Swapping side chains on a nanobody against a Myxococcia DUF306 domain-containing protein

Target sequence: MNQVTLEDTYWALLELNGKAITVSVNDKAPFLELSSKKASAFGFGGCNRFFGTYEATARSLSFGAMGATRMACPEGMGQEQELFTVLATTTRYEIHGSKLLLFADDEPLARFEARTKPE

Starting nanobody: DVQLVESGGGVVQPGGSLRLSCVASGYDGPITFAGWYRQAPGKEREKVAHIILSGRTRYADSAKGRFTISRDESKNTVYLQMNSLRPEDTAAYYCRAKRLGLAPHYWGQGTLVTVSS

The two are predicted to dock like this:
Amino acid sequence: MNQVTLEDTYWALLELNGKAITVSVNDKAPFLELSSKKASAFGFGGCNRFFGTYEATARSLSFGAMGATRMACPEGMGQEQELFTVLATTTRYEIHGSKLLLFADDEPLARFEARTKPE
Amino acid sequence: DVQLVESGGGVVQPGGSLRLSCVASGYDGPITFAGWYRQAPGKEREKVAHIILSGRTRYADSAKGRFTISRDESKNTVYLQMNSLRPEDTAAYYCRAKRLGLAPHYWGQGTLVTVSS
């Protein structure tokens, strides 16, 4: 990974609330991206795509209400809902190399890694 | 606009208990973050505890085992139950909260807690 910024980076989800996530080898991994041009957040929660607004500064980050597609999946719905709760709770972030950490104050919520966007 | 009003402070002897309340008005939707902070004379404000949207809680080391943060969503109220109070707990206690969405964090005006014999 070269230089990594909060916006316009493909953030693959690694951990929620201190637990490594689960992704089947044949499933699309959950991710988050923030578009600086559209001032919008979007991604995939493991079952549904989601989208909404965000506001960010050098250290703060908050998300507006998220919309999502309404698919039902046999697995992963709880992990997806946990991600949506994390996004709703987020108040700040830190970037360490290729890692993005989300927090509510000093409470760690999630960890992501920058990756090349899949086709 | 959102307003946070703390109550429940007072004067109590060491070993006593107090329950602080923080009532939010002008609030639409759930509290996504709520915390109790305190500031003793001559010291910086420090976090005592927080509760987040998922229900997870976090406590300062000085508060663990003695203080419990909780919320009642039906009353838009966040509580801090303080047990086994010590003179070192003497401070102004402040509520801080954020609602769902892009709303900013809000602060209450504080409630005084004095622990002395």
């Amino acid at each position: 990974m070269n230089q990594v910024t909060l916006e316009d980076t493909y953030w693959a989800l690694l951990e929620l609330n201190g637990k490594a996530i689960t992704v089947s080898v044949n499933d699309k991994a959950p991710f988050l991206e923030l578009s600086s041009k559209k001032a919008s957040a979007f991604g995939f929660g493991g079952c549904n795509r989601f989208f909404g607004t965000y506001e960010a500064t050098a250290r703060s980050l908050s998300f507006g209400a998220m919309g999502a597609t309404r698919m039902a999946c046999p697995e992963g719905m709880g992990q997806e809902q946990e991600l949506f709760t994390v996004l709703a709770t987020t108040t700040r972030y830190e970037i360490h190399g290729s890692k993005l950490l989300l927090f509510a104050d000093d409470e760690p919520l999630a960890r992501f890694e920058a990756r090349t966007k899949p086709e | 606009d959102v307003q946070l009003v703390e109550s429940g402070g007072g004067v109590v002897q060491p070993g006593g208990s107090l329950r602080l309340s923080c009532v939010a008005s002008g609030y639409d939707g759930p509290i996504t973050f709520a915390g109790w902070y305190r500031q003793a004379p001559g010291k910086e404000r420090e976090k005592v505890a927080h509760i987040i949207l998922s229900g997870r809680t976090r406590y300062a080391d000085s508060a663990k085992g003695r203080f419990t943060i909780s919320r009642d969503e039906s009353k838009n109220t966040v509580y801090l139950q303080m047990n086994s109070l010590r003179p070192e707990d003497t401070a102004a206690y402040y509520c801080r909260a954020k609602r769902l969405g892009l709303a900013p964090h809000y602060w209450g005006q504080g409630t005084l807690v004095t622990v002395s014999s």

The site on the target takes in a helical stretch (T85, A88, T89), strand residues (E55, S62 to A65, T91, A104, E107 to L109) and loop residues (N17, T90, D105, D106). Target D105, D106 and E107 form an acidic patch. Both chains are numbered sequentially, without an antibody numbering scheme. Every swap is in the binder, and each variant is compared with the baseline, the best design so far. All structures and outcomes here are computed predictions about the interface, not measurements.

Q: Comment on whether T32R+R96F is predicted to favour or disfavour binding.

A: It strongly disfavours predicted binding. Binder T32, in CDR1, only grazes target A88 and T89, and binder R96, in CDR3, has no lasting contact. The variant cannot be placed reliably on the target. Arginine may be too bulky beside the helix, but either swap could be responsible.

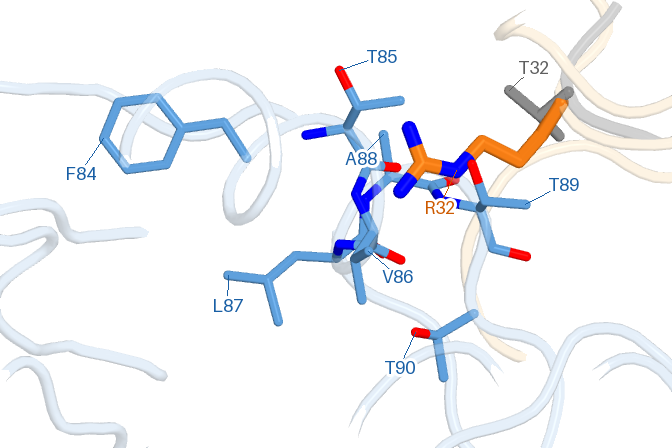
T32R laid onto the baseline's pose near target A88 and T89, with the old side chain gray, the new one orange and target residues blue. In every panel, a dashed line is a polar contact in that particular model; the text goes by what most predictions agree on, which may be fewer bonds.

Q: Classify F33N+S54V as affinity-enhancing, affinity-reducing or neutral in the model.

A: Predicted to be sharply affinity-reducing. Binder F33 (CDR1) rests against target D105, while binder S54 (CDR2) just brushes target T85. No dependable binding arrangement emerges afterwards. Losing the broad aromatic ring is a plausible cause, though it is not tested alone.

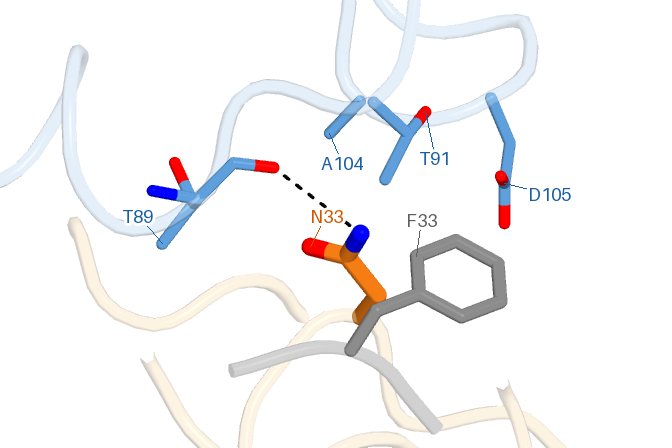
F33N with target T89, T91, A104 and D105.

Q: Does R96K cost us anything in predicted binding?

A: No cost; predicted binding holds about level. Neither side chain keeps a contact with the target, and the positive charge is preserved. Binder R56 gains a hydrogen bond to the backbone of target P108, without evident benefit. The baseline stays.

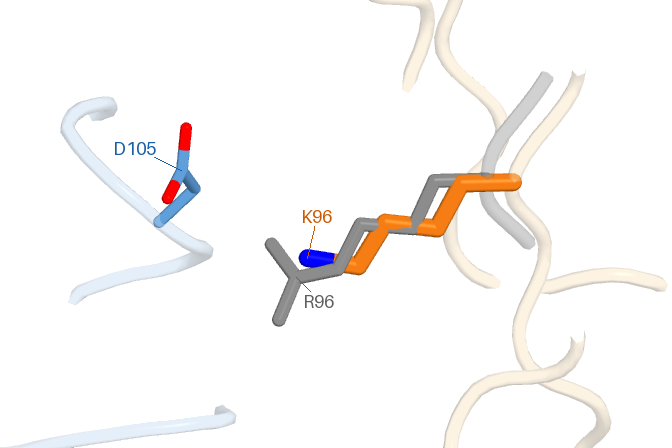
R96K with target D105.

Q: May I ask whether F33S+R56Y reduces the binder's predicted hold on the target?

A: Yes, the modelled hold is greatly reduced. Binder R56 (CDR2) normally hydrogen-bonds to target N17 and forms a salt bridge with target E107. Tyrosine cannot supply that charge, and serine at 33 removes the ring lying against target D105. The variant finds no convincing placement, and the two effects cannot be separated.

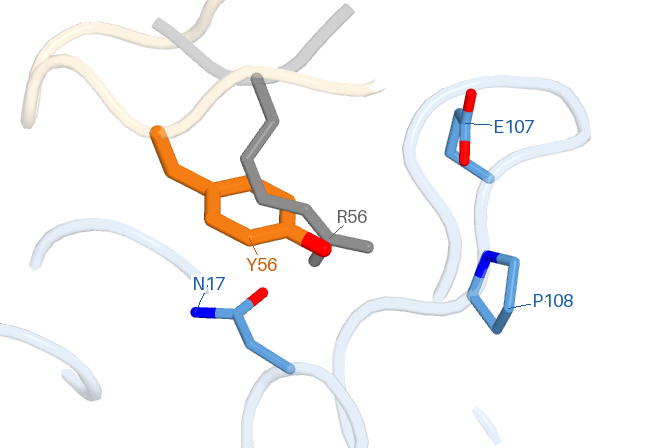
R56Y with target N17, E107 and P108.

Q: Does the model suggest that H50R favours or disfavours binding?

A: It heavily disfavours predicted binding. Binder H50 (CDR2) sits against target E107 and hydrogen-bonds to it; with arginine, the complex can no longer be modelled with confidence. A positive charge looks attractive beside an acidic patch, so the likelier problem is fitting a long side chain where a compact ring sat.

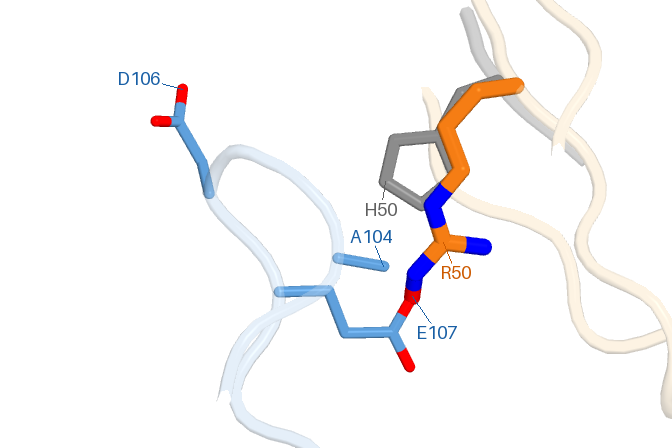
H50R with target A104, D106 and E107.

Q: Is D28T+R99F predicted to be affinity-enhancing, affinity-reducing or neutral?

A: Strongly affinity-enhancing, by prediction, and it becomes the baseline. Neither position 28 (CDR1) nor 99 (CDR3) touches the target consistently, before or after. Elsewhere, binder T32 gains a hydrogen bond to the backbone of target A88, and binder F33 reaches target T91. Binder R58 trades its salt bridge with target D106 for a bond to that residue's backbone, and binder L102 leaves target Y54 and E55. The loops may be settling differently, but neither swap can be credited alone.

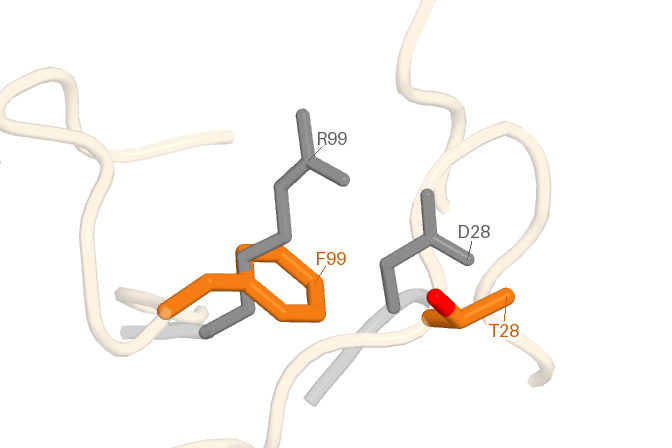
D28T+R99F, with no target residue close enough to be drawn.

Q: Is any predicted binding lost with G101R?

A: No, predicted binding is about the same, so the baseline stays. Binder G101 (CDR3) forms a backbone-to-backbone hydrogen bond with target A65. Arginine keeps this and adds packing against the same residue. The useful interaction here seems to belong to the main chain.

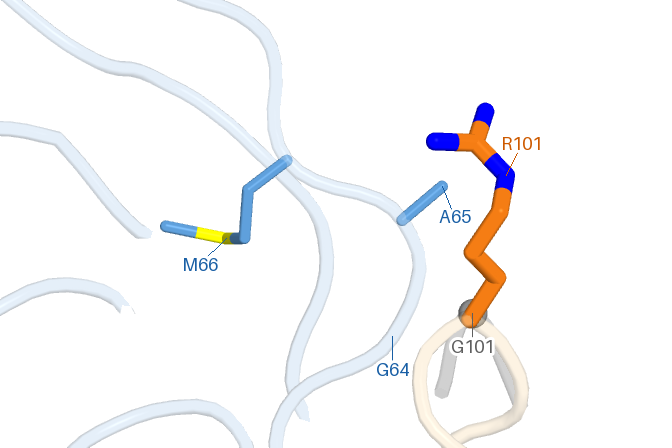
G101R with target G64, A65 and M66.

Q: Would you expect T32S+S54T to loosen the binder's hold?

A: No, the predicted hold becomes firmer, and both swaps are carried forward. Serine at 32 keeps the hydrogen bond to the backbone of target A88 while giving up threonine's packing there, suggesting that the hydroxyl matters more than the methyl. Threonine at 54 lightly touches target T85, where serine had no stable contact. Binder framework residue Y37 also gains a hydrogen bond to target D105. Which swap helps is unresolved.

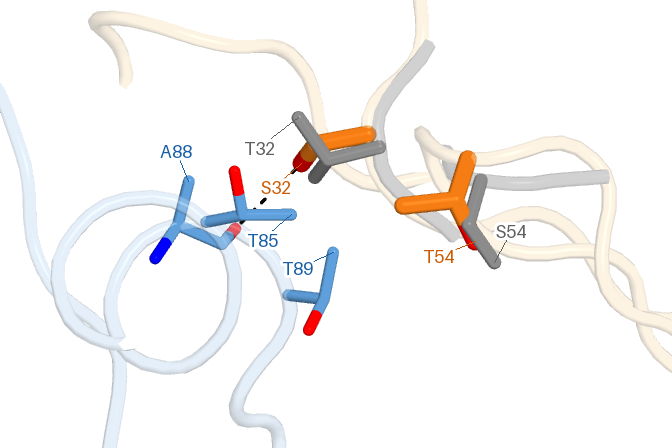
T32S+S54T with target T85, A88 and T89.

Q: Comment on whether R56K+P104R helps or hinders modelled binding.

A: It hinders predicted binding. Lysine at 56 retains the salt bridge with target E107 but loses arginine's hydrogen bond to target N17. Binder P104 (CDR3) lies against target E55, which its arginine replacement hardly reaches despite the opposite charge. Either loss could matter, as could giving up proline's rigidity.

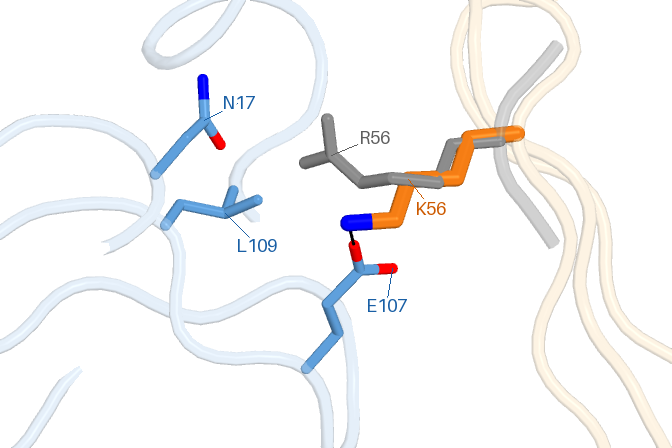
R56K with target N17, E107 and L109.

Q: Classify I52V+R58I by its predicted effect on affinity.

A: Affinity-reducing in the model. Both positions are in CDR2. Valine at 52 still meets target T89, as isoleucine does. In the current baseline, binder R58 lies against target D106 and E107 and again forms a salt bridge with D106; isoleucine keeps only the E107 packing. The lost charge pair is the more visible explanation, though the smaller valine may contribute.

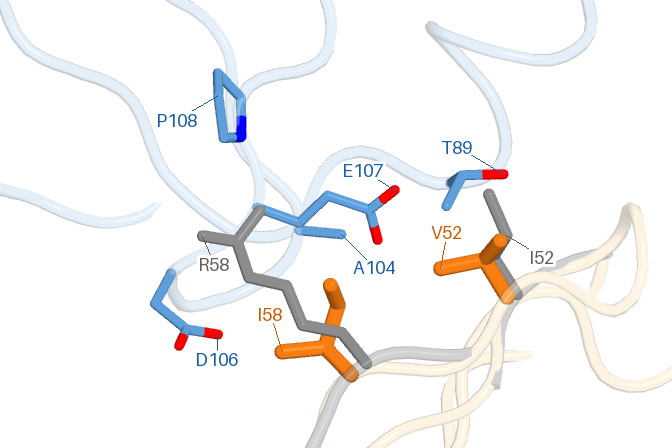
I52V+R58I with target T89, A104, D106 and E107.

Q: Does H105L cost us any computed binding?

A: No, it gains predicted binding and joins the baseline. Histidine and leucine at this CDR3 position both lean on target T91, so the contacts alone do not explain the gain. Leucine may suit threonine's methyl group better, with no polar ring to strip of water.

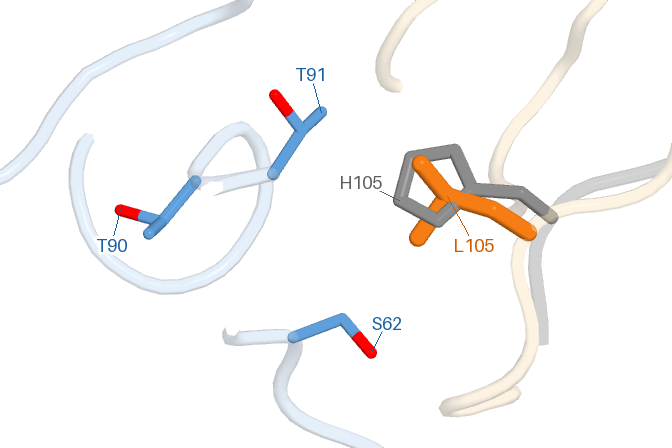
H105L with target S62, T90 and T91.

Q: If I may ask, does R58Y weaken the modelled hold?

A: Yes, the predicted hold is reduced. Tyrosine still touches target D106 but loses arginine's salt bridge to it and the packing against target E107. Together with the isoleucine variant, this suggests that position 58 needs positive charge as well as bulk.

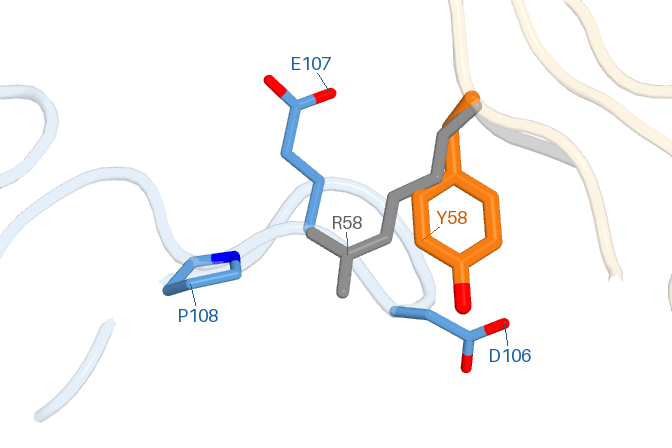
R58Y with target D106, E107 and P108.

Q: Does I52R favour or disfavour binding in the prediction?

A: It disfavours predicted binding. Arginine keeps isoleucine's contact with target T89 and adds packing on target E107 and L109, a salt bridge with E107 and a hydrogen bond to target N17. Meanwhile, binder R56 loses its own bond to N17. The new arginine may be competing for partners already served, so extra contacts need not mean a better design.

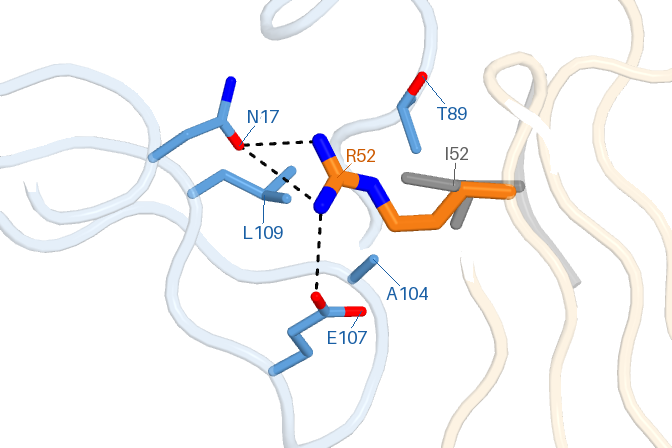
I52R with target N17, T89, E107 and L109.

Q: How would you classify the predicted affinity effect of F33L+R56P?

A: Strongly affinity-reducing, as modelled. Binder F33 now spans target T91, A104 and D105, whereas leucine only skims T91 and D105. Proline at 56 touches target E107 but forfeits the salt bridge and the bond to target N17. Binder Y37 and H50 also lose their hydrogen bonds to target D105 and E107, respectively. New packing by binder S32 and I52 does not compensate, and the blame cannot be divided between the swaps.

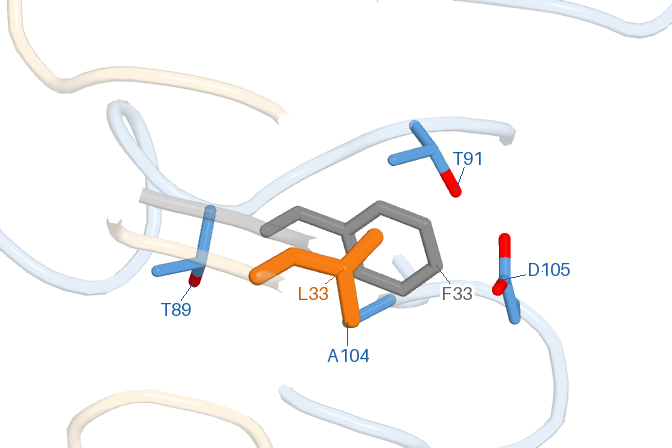
F33L with target T89, T91, A104 and D105.

Q: Does F33I carry a cost in predicted binding?

A: Yes, predicted binding is lost, to a plain rather than drastic degree. Isoleucine keeps the packing on target T91 and A104 but not on target D105. That aspartate also loses packing from binder Y37 and its salt bridge with binder framework residue K47, though it gains one with binder R96. Binder P104 slips off target E55. This lone swap suggests that the ring's shape matters beyond its hydrophobicity.

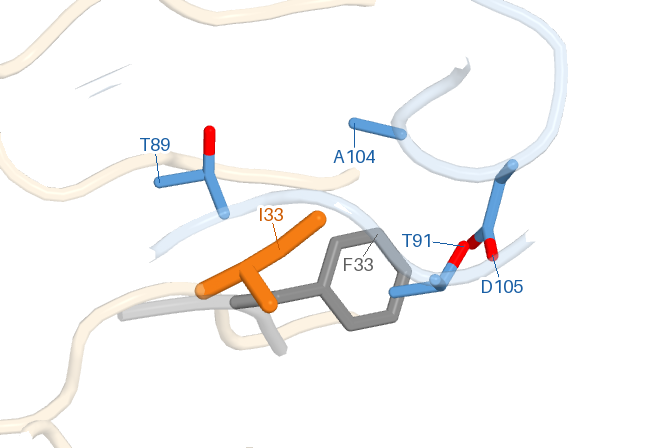
F33I with target T89, T91, A104 and D105.

Q: I hope you don't mind my asking, but does I52N reduce the predicted hold?

A: Yes, the modelled hold weakens. Asparagine stays against target T89 and adds a hydrogen bond to target E107. Binder K47 gains packing on target D106, but binder R58 loses its salt bridge there. With the arginine and valine variants, this points to a preference for a nonpolar side chain of isoleucine's size.

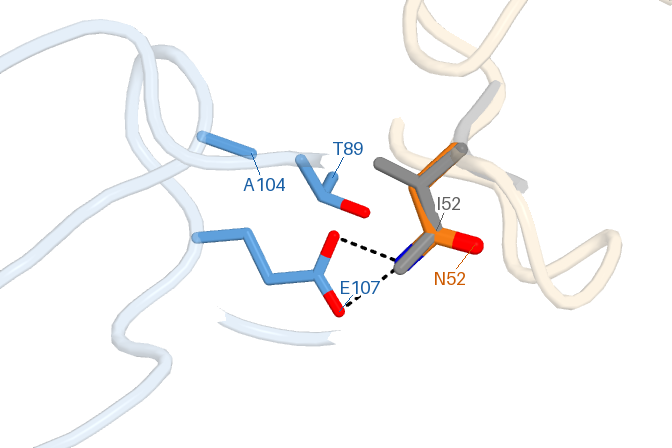
I52N with target T89, A104 and E107.

Q: Comment on whether K98L+L102W is expected to favour or disfavour binding.

A: It severely disfavours predicted binding. Binder K98 (CDR3) lies along target S62 and hydrogen-bonds to the backbones of target F63 and A88, which leucine's side chain cannot do. Binder L102 only grazes target F63 and G64, and tryptophan adds considerable bulk there. No trustworthy arrangement results, and either swap could be the cause.

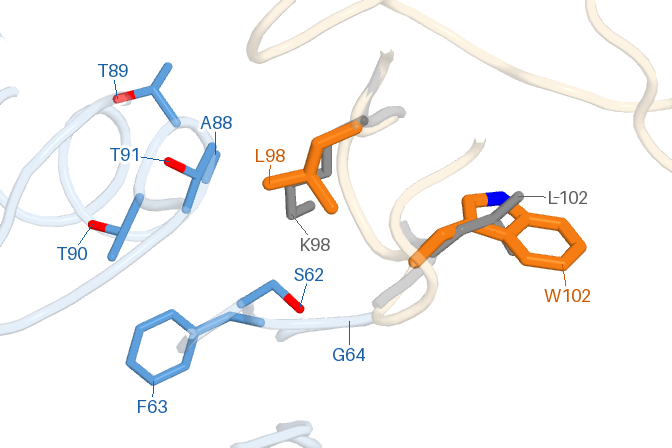
K98L+L102W laid onto the baseline's pose, with target S62, F63, G64 and A88.

The best design overall carries D28T+T32S+S54T+R99F+H105L. It is predicted to bind far better than the starting nanobody, with a confidently modelled interface.

Final sequence: DVQLVESGGGVVQPGGSLRLSCVASGYTGPISFAGWYRQAPGKEREKVAHIILTGRTRYADSAKGRFTISRDESKNTVYLQMNSLRPEDTAAYYCRAKFLGLAPLYWGQGTLVTVSS

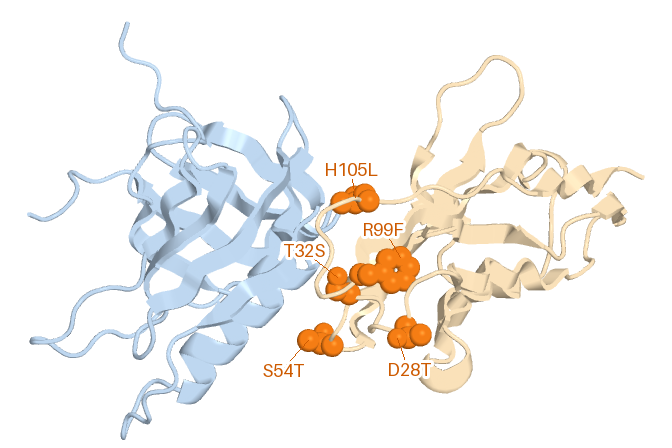
The final complex, with the target pale blue, the binder pale orange and side chains that differ from the start as orange spheres.

What the predictions favour against this target is a precisely fitted polar network around its D105, D106 and E107. On the binder, that means K47 and R58 for salt bridges, Y37 and a compact H50 for hydrogen bonds, and R56 linking target E107 and N17, although position 56 is only ever changed alongside another. Beside this network, they favour an aromatic F33 over target T91, A104 and D105, a nonpolar I52 against target T89, and leucine at binder 105 against target T91.

Along the target's helix and neighbouring strand, the favoured design bonds to backbone through a small hydroxyl at binder 32, the lysine at 98 and the main chain at 101. It also keeps T28 and F99, which help as a pair without direct contact. The predictions argue against replacing the ring at 33, removing the charge at 58, making 52 polar, or adding arginine at 50 or 52 simply because the target nearby is acidic.